Reshaping an antibody interface against ribosomal protein eS24

The surface our antibody covers has a helix at its centre, a short loop beyond that helix, and an exposed strand alongside. It belongs to eS24, a protein of the small ribosomal subunit of Methanosarcina mazei.

Here is the target: MDIKIIKDKKNPLLNRRELDFIVKYEGSTPSRNDVRNKLAAMLNAPLELLVIQRIKTEYGMQESKGYAKLYEDADRMKQVEQEYVLKRNAVPGSETEGEEA

And here is our starting antibody Fv: VH: QVQLQQSGPRLVRPSQTLSLTCAISGDSVSNTHNFWSWIRQSPSRGLEWLGRTYYLSKWYNDYAVSVKSRITVNPDTSRNQFTLQLNSVTPEDTALYYCARQSTSPEEKGGRAFGYWGQGTLVTVSS VL: QSALTQPASVSGSPGQSITISCTGTSSDVGYYGYVNWYQQHPDKAPKVLLYEDSKRASGVSSRFSGSKSGNTASLTISGLQAEDQADYHCSSKDSSGYDVFGGGTKLTVL

Backbone model:
């Protein structure tokens, strides 16, 4: 799977970067966890500060569009983010899985 | 203290596989904060990132487009090391090869840059 | 050809300040990532000076400072000393997350 960042905007009021990205893949749709982990590597960012807000698969294409937020620190992230988003992005081994609705 | 020690042959013939090893001390290759890369340097191309391996609940690899069809970077947790394999080499692969580490750990002295480098291995590809 | 453009060489006298630029060669490079700076003395591996555009690595003198505007980053060395004579490299990530390096700048202290 290949990820390309298409927008990267600083939000100084919320102390975060706001990222639009595209995921291109062959075969099955990549998991949210795989996308988050690869995106963290691309950004060289701590996994615990990266929040995937949404990933939407483009109909008929092996391509998904995503929106992510990268916070400067964990305290700010907890103040700003809704709890269900934090659960969806919890680090493996301490996360709640299967929260997709 | 983190140290990266390289080993491997310095002469490789065209069409064969270049293989190098980077042994890690003072850290674990499976540390989830760390990204383990191979970088090469030549007078004509300067520093060139080749690829990385890293562990986030499973092993991942990322490879530069220029070498993606020929490169493999593998971890070895039992020996606490990672390797470079570059297939089908030509004289244009002659370079000084480095292993290097990036880290997202908050204690990291160089931040998220390449803070630790191996000593370098000059690999010559010729007949 | 490097994805980040640096001047091939710069020079200065002891005590002066110099600035080395690092400019992305396309909209894909240096625009979405932080820029890091490395110092490399002859026969040595690179050593990180600055990370995340302007933060100094541990043990790096405050004589080294960095900035970034748009797709151009700058390393400034004030109070030049003889030991500053070295090669300087910038690096960043492209929009696909690959690490890319500048062509390098040779600093001569006169």
């Amino acid at each position: 799977m290949d990820i390309k960042i298409i927008k990267d905007k600083k939000n100084p009021l919320l102390n975060r970067r706001e990222l639009d990205f595209i995921v291109k893949y062959e075969g099955s749709t990549p998991s949210r966890n795989d996308v988050r982990n690869k995106l963290a590597a691309m950004l060289n960012a701590p996994l615990e500060l990266l929040v995937i807000q949404r990933i939407k698969t483009e109909y008929g294409m092996q391509e998904s569009k995503g929106y992510a937020k990268l916070y400067e620190d964990a305290d700010r992230m907890k103040q700003v983010e809704q709890e269900y988003v934090l659960k969806r992005n919890a680090v493996p081994g301490s996360e709640t899985e299967g929260e997709e609705a | 203290q983190v140290q990266l020690q390289q080993s491997g042959p310095r002469l490789v013939r065209p069409s064969q596989t270049l293989s190098l090893t980077c042994a890690i001390s003072g850290d674990s290759v499976s540390n989830t904060h760390n990204f383990w890369s191979w970088i090469r340097q030549s007078p004509s191309r300067g520093l060139e990132w080749l690829g990385r391996t890293y562990y986030l609940s499973k092993w991942y690899n990322d490879y530069a487009v220029s070498v993606k069809s020929r490169i493999t970077v593998n971890p070895d947790t039992s020996r606490n090391q990672f390797t470079l394999q570059l297939n089908s080499v030509t004289p244009e692969d002659t370079a000084l090869y480095y292993c290097a580490r990036q880290s997202t750990s908050p204690e990291e002295k160089g931040g998220r840059a390449f803070g630790y480098w191996g000593q370098g291995t000059l690999v010559t590809v010729s007949s | 050809q490097s994805a980040l453009t640096q001047p091939a060489s710069v020079s200065g006298s002891p005590g002066q300040s110099i600035t080395i630029s690092c400019t992305g060669t396309s909209s894909d490079v240096g625009y979405y990532g932080y820029v890091n700076w490395y110092q490399q003395h002859p026969d040595k591996a690179p050593k990180v000076l600055l990370y995340e555009d302007s933060k100094r690595a541990s043990g790096v003198s405050s004589r080294f400072s960095g900035s970034k505007s748009g797709n151009t980053a700058s390393l400034t060395i004030s109070g030049l000393q003889a030991e500053d004579q070295a090669d300087y490299h910038c690096s960043s990530k492209d929009s696909s997350g690959y690490d890319v390096f500048g062509g390098g700048t040779k600093l001569t202290v006169l």

Antibody residues carry HC for the heavy chain or LC for the light chain, and unlabelled residues are the target's. Numbering is sequential along each chain. All the structures and binding effects come from computation, not measurement. The starting antibody is our first working design, and replacements carry forward only when they improve the prediction.

1. We begin in CDR-H2 with HC Tyr54→Asp and HC Tyr60→Ser. The first tyrosine rests on Ala41; the second hydrogen-bonds to Asp34 and Asn37 and leans on Lys38. According to the prediction, this variant binds far worse than the working design. No reliable pose emerges, but losing both rings plausibly strips away much of the helix's cover.

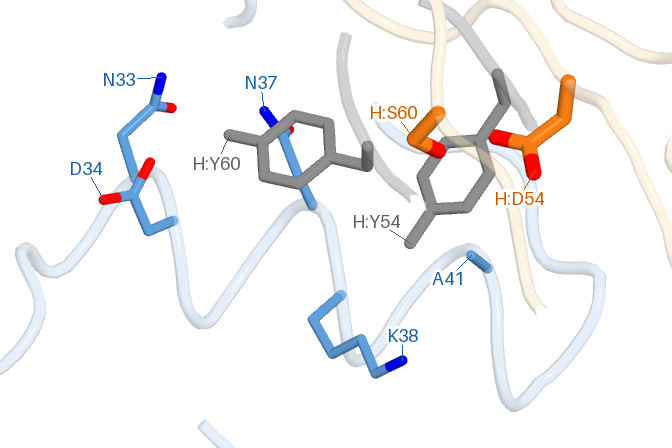
HC Tyr54→Asp and HC Tyr60→Ser with target Asp34, Asn37, Lys38 and Ala41, showing old side chains in gray, new ones in orange and the target in blue. Only one of the repeated predictions is pictured each time, with dashes for its possible hydrogen bonds; a bond that most other predictions lack is treated as absent in the text.

2. In CDR-L3 we try LC Lys93→Arg and LC Ser95→Asn. The lysine lies against Met42 and Asn44, while the serine touches Lys4 and pairs backbones with Ile5. These replacements leave predicted binding about where it was. Arginine hydrogen-bonds to the backbone of Ala41 and Met42, and asparagine to that of Ile5, but LC Tyr32 loses Ile6, perhaps offsetting the gains.

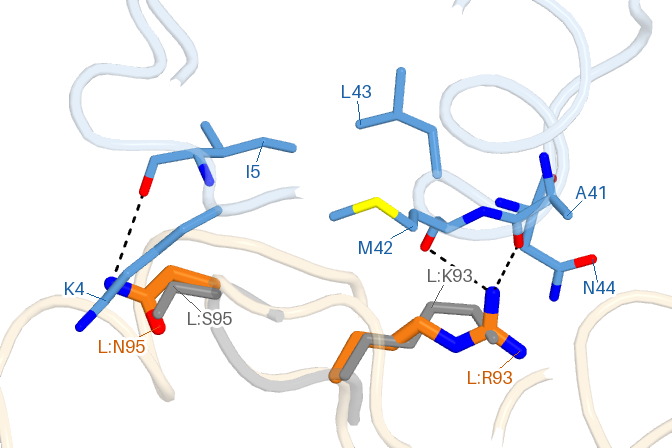
LC Lys93→Arg and LC Ser95→Asn with target Lys4, Ile5, Ala41, Met42 and Asn44.

3. Now LC Ser95→Asn, beside Lys4 and Ile5, accompanies HC Leu56→Ser, where leucine lies against Asn37. In the model, this design probably performs worse than the working design. The new serine hydrogen-bonds to Asn37, but the asparagine only grazes the strand. Thinner packing and lost backbone pairing could both contribute.

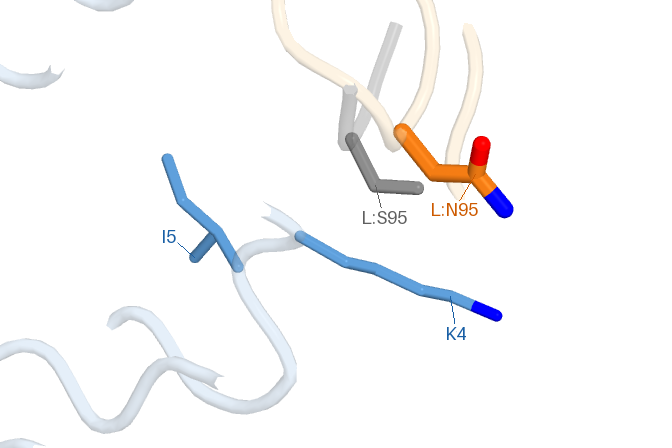
LC Ser95→Asn beside target Lys4 and Ile5.

4. We pair that strand-facing LC Ser95→Asn with HC Thr104→Phe in CDR-H3, where threonine touches Asn44, Ala45 and Pro46. Upon these replacements, the complex is predicted to form less readily. Phenylalanine meets Ala41 and Asn44 but gives up Ala45 and Pro46, so the ring may follow this loop less well.

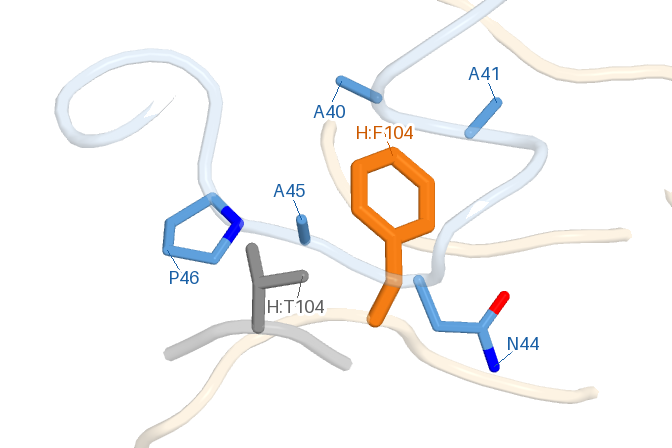
HC Thr104→Phe with target Ala41, Asn44, Ala45 and Pro46.

5. Next come HC Leu56→Gln, at the Asn37 contact, and HC Pro106→Arg, where proline has no steady partner. This pair is predicted to bind slightly more tightly, and it becomes the working design. Glutamine keeps the Asn37 contacts, arginine brushes Glu72, and the HC Ser103 backbone gains a hydrogen bond to Asn44. Removing proline may let CDR-H3 settle differently, though neither replacement can be credited alone.

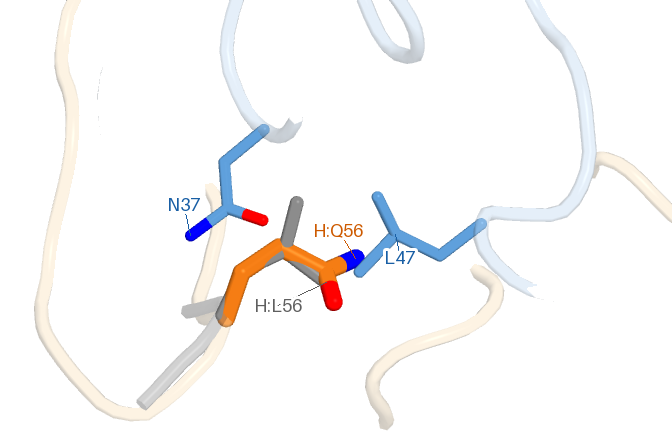
HC Leu56→Gln with target Asn37 and Leu47.

6. We combine LC Lys93→Arg, at Met42 and Asn44, with LC Ser96→Asn, where serine skims Ile3, Lys4 and Met42. The prediction has this variant binding worse than the working design. Arginine bonds to the Ala41 backbone, and asparagine stays peripheral. The cost may lie elsewhere, since HC Lys68 loses its salt bridge to Asp2.

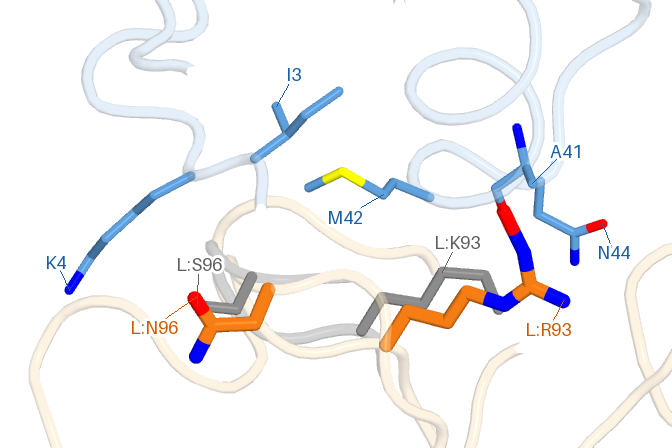
LC Lys93→Arg and LC Ser96→Asn with target Ile3, Lys4, Ala41, Met42 and Asn44.

7. HC Thr104→Leu and HC Arg112→His both face the target loop, where threonine touches Ala45 and Pro46, and arginine contacts Asn44 and Pro46. Placed in the working design, they leave computed binding essentially unchanged. The pose shifts, putting leucine on Leu47 and histidine on Ala45 and Pro46. Lost packing around Ala41 may cancel these gains.

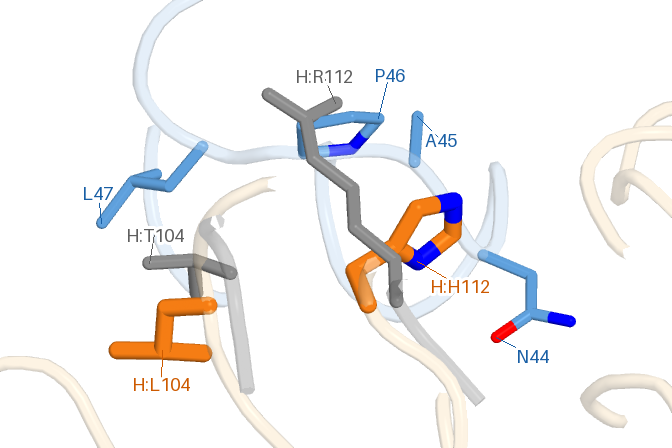
HC Thr104→Leu and HC Arg112→His with target Asn44 through Leu47, the old binder laid onto the new pose.

8. We revisit LC Lys93→Arg and LC Ser95→Asn in the current background, where lysine still touches Met42 and Asn44, and serine Lys4 and Ile5. Against the target, the variant is modelled to perform worse than the working design. Arginine bonds to the Ala41 backbone and asparagine to that of Ile5, but HC Phe35, HC Gln102 and HC Ser103 release Asn44, which may explain the decline.

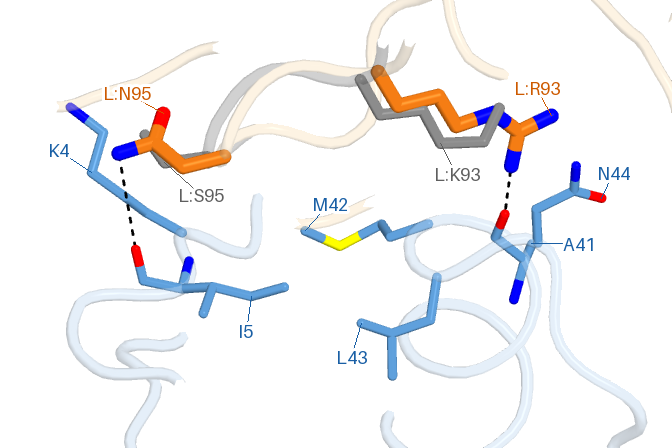
LC Lys93→Arg and LC Ser95→Asn near target Lys4, Ile5 and Ala41 through Asn44.

9. This design joins HC Gln56→Phe, HC Gln102→Thr, LC Lys93→Arg and LC Ser96→Asn. The glutamines touch Asn37 and Asn44 respectively, the lysine touches Met42 and Asn44, and the serine is peripheral. The complex is expected to form about as readily as before. Phenylalanine reaches Leu47 and arginine bonds to the Ala41 backbone, but threonine hardly reaches Asn44, suggesting an even trade.

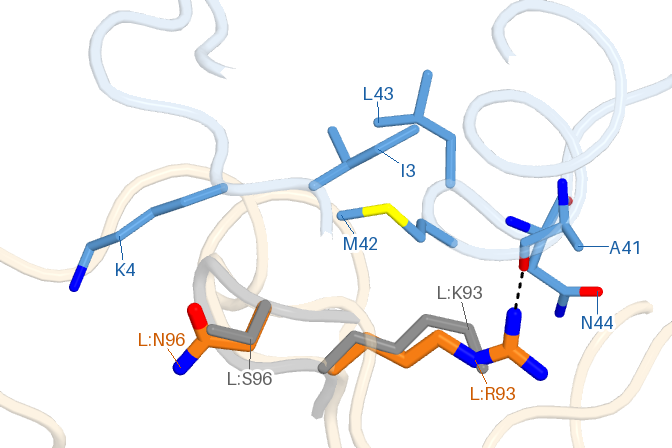
LC Lys93→Arg and LC Ser96→Asn near target Ile3, Lys4 and Ala41 through Asn44.

10. In CDR-L1 we make LC Tyr32→Asn and LC Tyr34→Trp. The first tyrosine rests on Asp8, and the second grazes Lys10 and Arg17. This pair is predicted to bind much like the working design. Asparagine hydrogen-bonds to the Asp8 backbone and touches Lys9 and Lys10, while tryptophan stays marginal. Polar contacts can apparently stand in for a ring at LC 32.

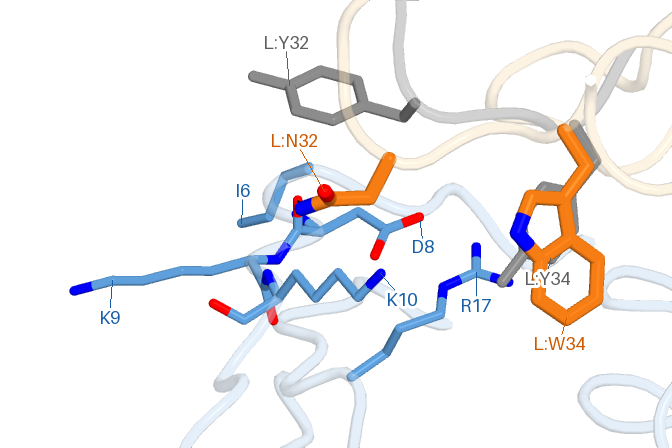
LC Tyr32→Asn and LC Tyr34→Trp with target Asp8, Lys9, Lys10 and Arg17.

11. Consider HC Phe35→Arg, HC Gln56→Phe, HC Arg106→Pro and LC Tyr32→Pro. The old phenylalanine covers Ala41 and Asn44, glutamine touches Asn37, arginine skims Glu72, and tyrosine meets Asp8. By the prediction, this variant binds slightly worse than the working design. HC Arg35 trades its predecessor's packing for a bond to the Ala45 backbone, and LC Pro32 makes little contact. Those losses may outweigh HC Phe56 reaching Leu47.

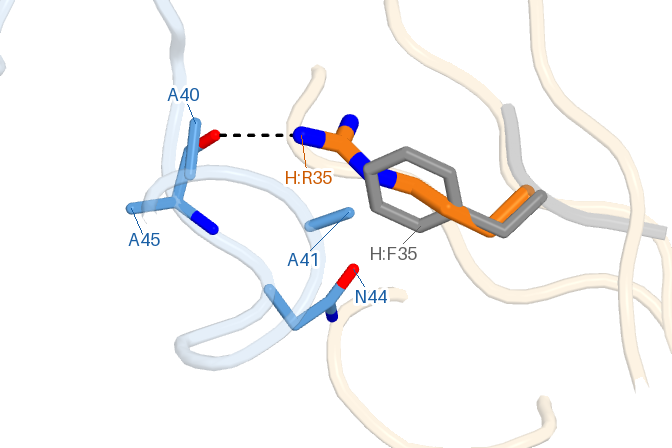
HC Phe35→Arg with target Ala40, Ala41, Asn44 and Ala45.

12. Now we try LC Lys93→Gln, at Met42 and Asn44, with LC Ser95→Asn, at Lys4 and Ile5. Together they shift predicted binding very unfavorably. Asparagine preserves the strand pairing, while glutamine bonds to the Met42 backbone but loses the lysine's packing. LC 93 may need length, positive charge or both, since a cation suits the exposed carbonyls at a helix's end.

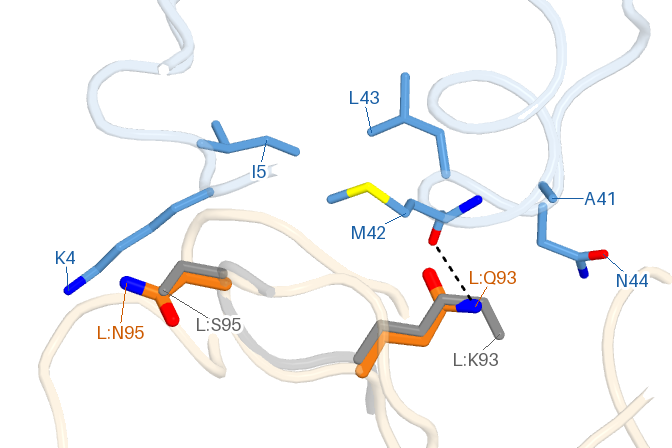
LC Lys93→Gln and LC Ser95→Asn with target Lys4, Ile5, Met42 and Asn44.

13. HC Arg52→Phe and LC Lys93→Thr replace an arginine that skims Ala41 and Met42 and the lysine against Met42 and Asn44. In the computation, this design performs far worse than the working design. There is no trustworthy pose to inspect, though removing two positive charges near the helix's end could be responsible.

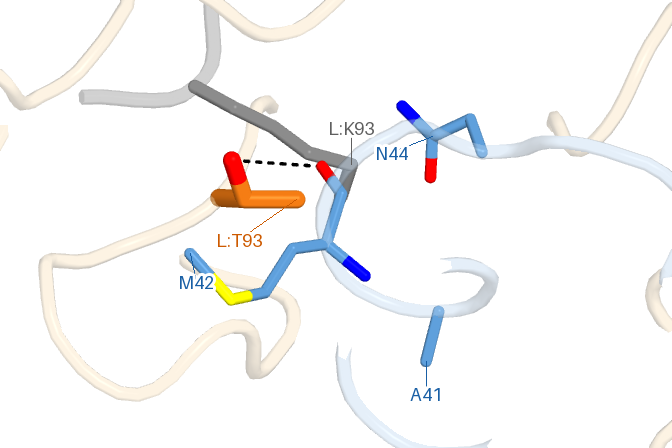
LC Lys93→Thr with target Ala41, Met42 and Asn44.

14. Here we combine HC Phe35→Ile, HC Gln56→Phe, LC Ser95→Asn and LC Ser96→Asn. The old phenylalanine touches Ala41 and Asn44, the glutamine touches Asn37, and the serines sit along the strand. The complex is predicted to form slightly more readily, and this becomes the working design. Isoleucine keeps Ala41, the asparagines contact what the serines did, and HC Phe56 spans Asn37, Ala41 and Leu47. Broader hydrophobic cover may help, though no replacement is isolated.

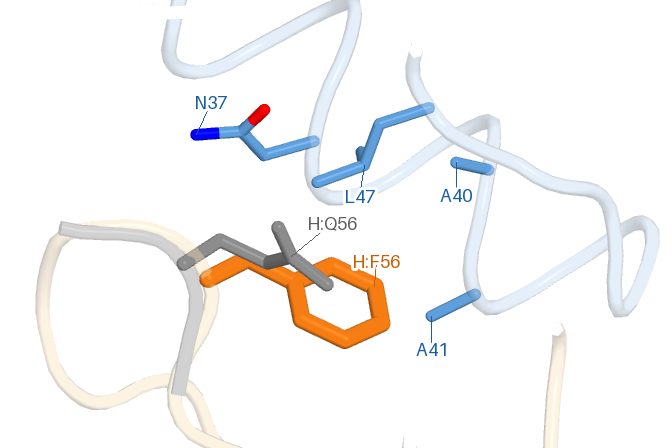
HC Gln56→Phe with target Asn37, Ala40, Ala41 and Leu47.

15. Next are HC Asn61→Gln, where the backbone bonds to Lys38, and LC Lys93→Phe, where lysine touches Met42. With this pair, the antibody is expected to bind more loosely. Glutamine retains the backbone bond, but phenylalanine finds no steady contact, plausibly because its ring offers the nearby carbonyls no hydrogen bond.

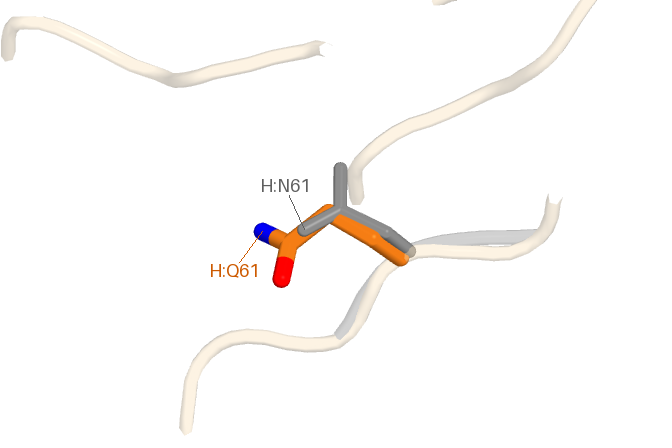
HC Asn61→Gln, with no target residue near enough to draw.

16. We turn to HC Lys58→Gln, HC Tyr60→Lys, HC Thr104→Tyr and LC Tyr32→Asn. HC Lys58 forms a salt bridge with Asp34, HC Tyr60 lies across the helix, threonine touches Asn44 and Ala45, and LC Tyr32 meets Asp8 and Arg17. According to the prediction, the variant binds far worse than the working design. Its pose is uncertain; disrupting the contacts around Asp34 is one possible cause.

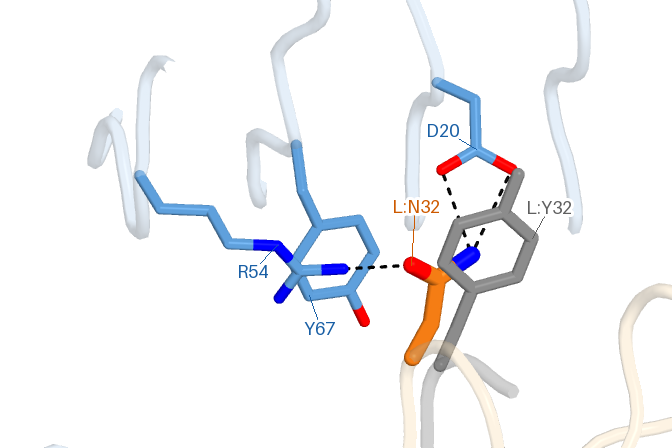
LC Tyr32→Asn with target Asp20, Arg54 and Tyr67, the old binder laid onto the new pose.

17. HC Gln102→Thr and LC Lys93→Arg replace a glutamine that now only grazes Asn44 and the lysine against Met42. They shift predicted binding favorably, and both enter the working design. Both new residues hydrogen-bond to Asn44, and arginine also bonds to the backbone of Ala41 and Met42. Design 9 contains this pair but lacks HC Ile35 and LC Asn95, so the benefit seems to depend on its surroundings. Perhaps the smaller isoleucine leaves room around Asn44.

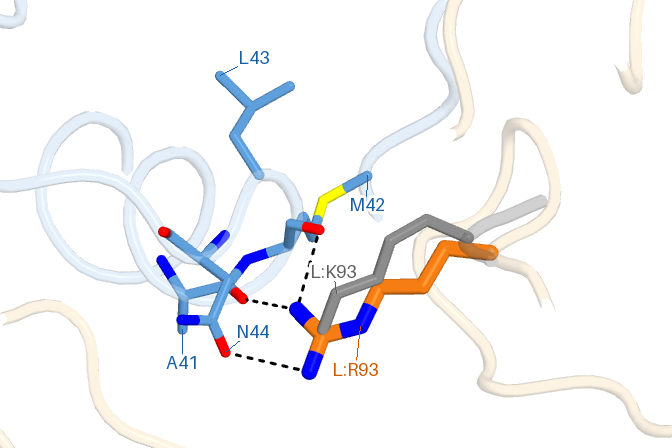
LC Lys93→Arg with target Ala41, Met42, Leu43 and Asn44.

18. We try HC Phe56→Gln, LC Tyr31→Phe, LC Asn95→Ser and LC Asn96→Ser. The old phenylalanine covers Asn37, Ala40, Ala41 and Leu47, tyrosine contacts Asp8 and Lys9, and the asparagines lie along the strand. The modelled complex forms about as readily. Glutamine touches only Asn37 and LC Phe31 loses the bond to Asp8, but LC Ser95 keeps the backbone pairing. A new salt bridge from LC Asp28 to Lys4 may compensate.

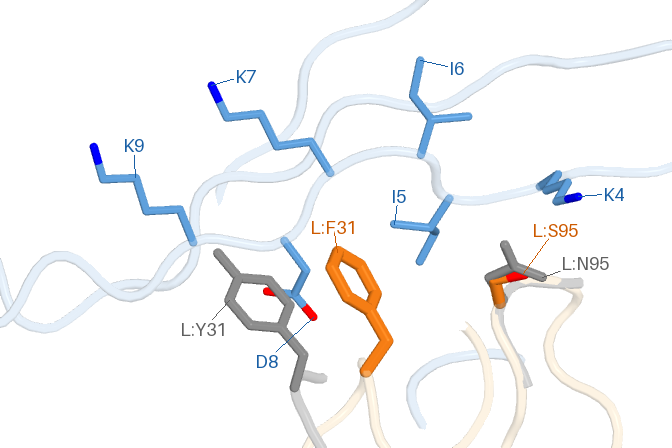
LC Asn95→Ser and LC Tyr31→Phe along target Lys4 through Lys9.

19. HC Tyr60→Met and HC Arg106→Met replace the tyrosine on Asp34, Asn37 and Lys38 and the arginine now against Pro46 and Leu49. This pair is predicted to bind slightly more loosely. HC Met106 keeps the same partners, and HC Met60 still touches Asn37 and Lys38 but lacks tyrosine's hydrogen bonds. The retained packing may explain why the cost is small.

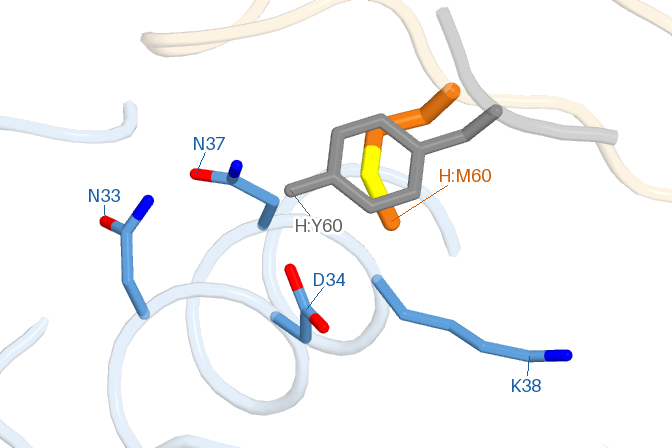
HC Tyr60→Met with target Asn33, Asp34, Asn37 and Lys38.

Our best overall is design 17, which has a confidently modelled interface and is predicted to bind far better than the start. It carries HC Phe35→Ile, HC Leu56→Phe, HC Gln102→Thr, HC Pro106→Arg, LC Lys93→Arg, LC Ser95→Asn and LC Ser96→Asn.

Here is its sequence: VH: QVQLQQSGPRLVRPSQTLSLTCAISGDSVSNTHNIWSWIRQSPSRGLEWLGRTYYFSKWYNDYAVSVKSRITVNPDTSRNQFTLQLNSVTPEDTALYYCARTSTSREEKGGRAFGYWGQGTLVTVSS VL: QSALTQPASVSGSPGQSITISCTGTSSDVGYYGYVNWYQQHPDKAPKVLLYEDSKRASGVSSRFSGSKSGNTASLTISGLQAEDQADYHCSSRDNNGYDVFGGGTKLTVL

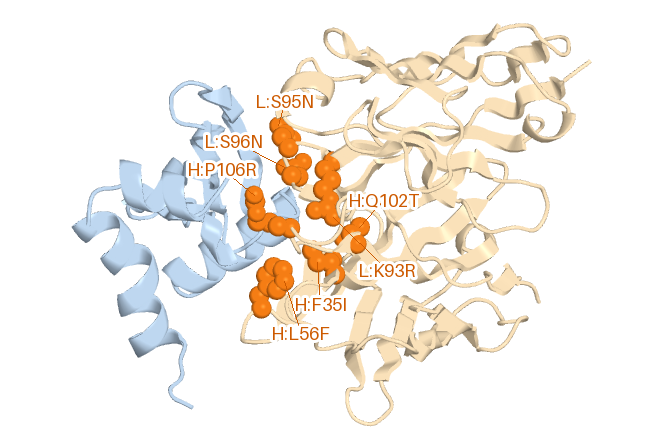
The whole final complex, with the target pale blue, the binder pale orange and side chains that differ from the start as orange spheres.

So what does this target want? Along the helix, the predictions favor tyrosine at HC 60, which both packs and hydrogen-bonds, flanked by salt bridges from HC Lys58 to Asp34 and from HC Asp62 to Lys38. Over Ala41 they favor hydrophobic cover from HC Ile35, HC Tyr54 and HC Phe56, although glutamine can serve at HC 56.

At the helix's end they favor a long, positive hydrogen-bond donor at LC 93. Arginine does best in the company of HC Thr102 and HC Ile35, with Asn44 held from both chains. Along the strand, backbone pairing between LC 95 and Ile5 works with serine or asparagine.

The predictions discourage shorter or aromatic neutral residues at LC 93, trading both helix-facing tyrosines for small polar residues, and aromatic rings at HC 104. Each warning comes from combined replacements, so it applies most firmly to the combinations tried.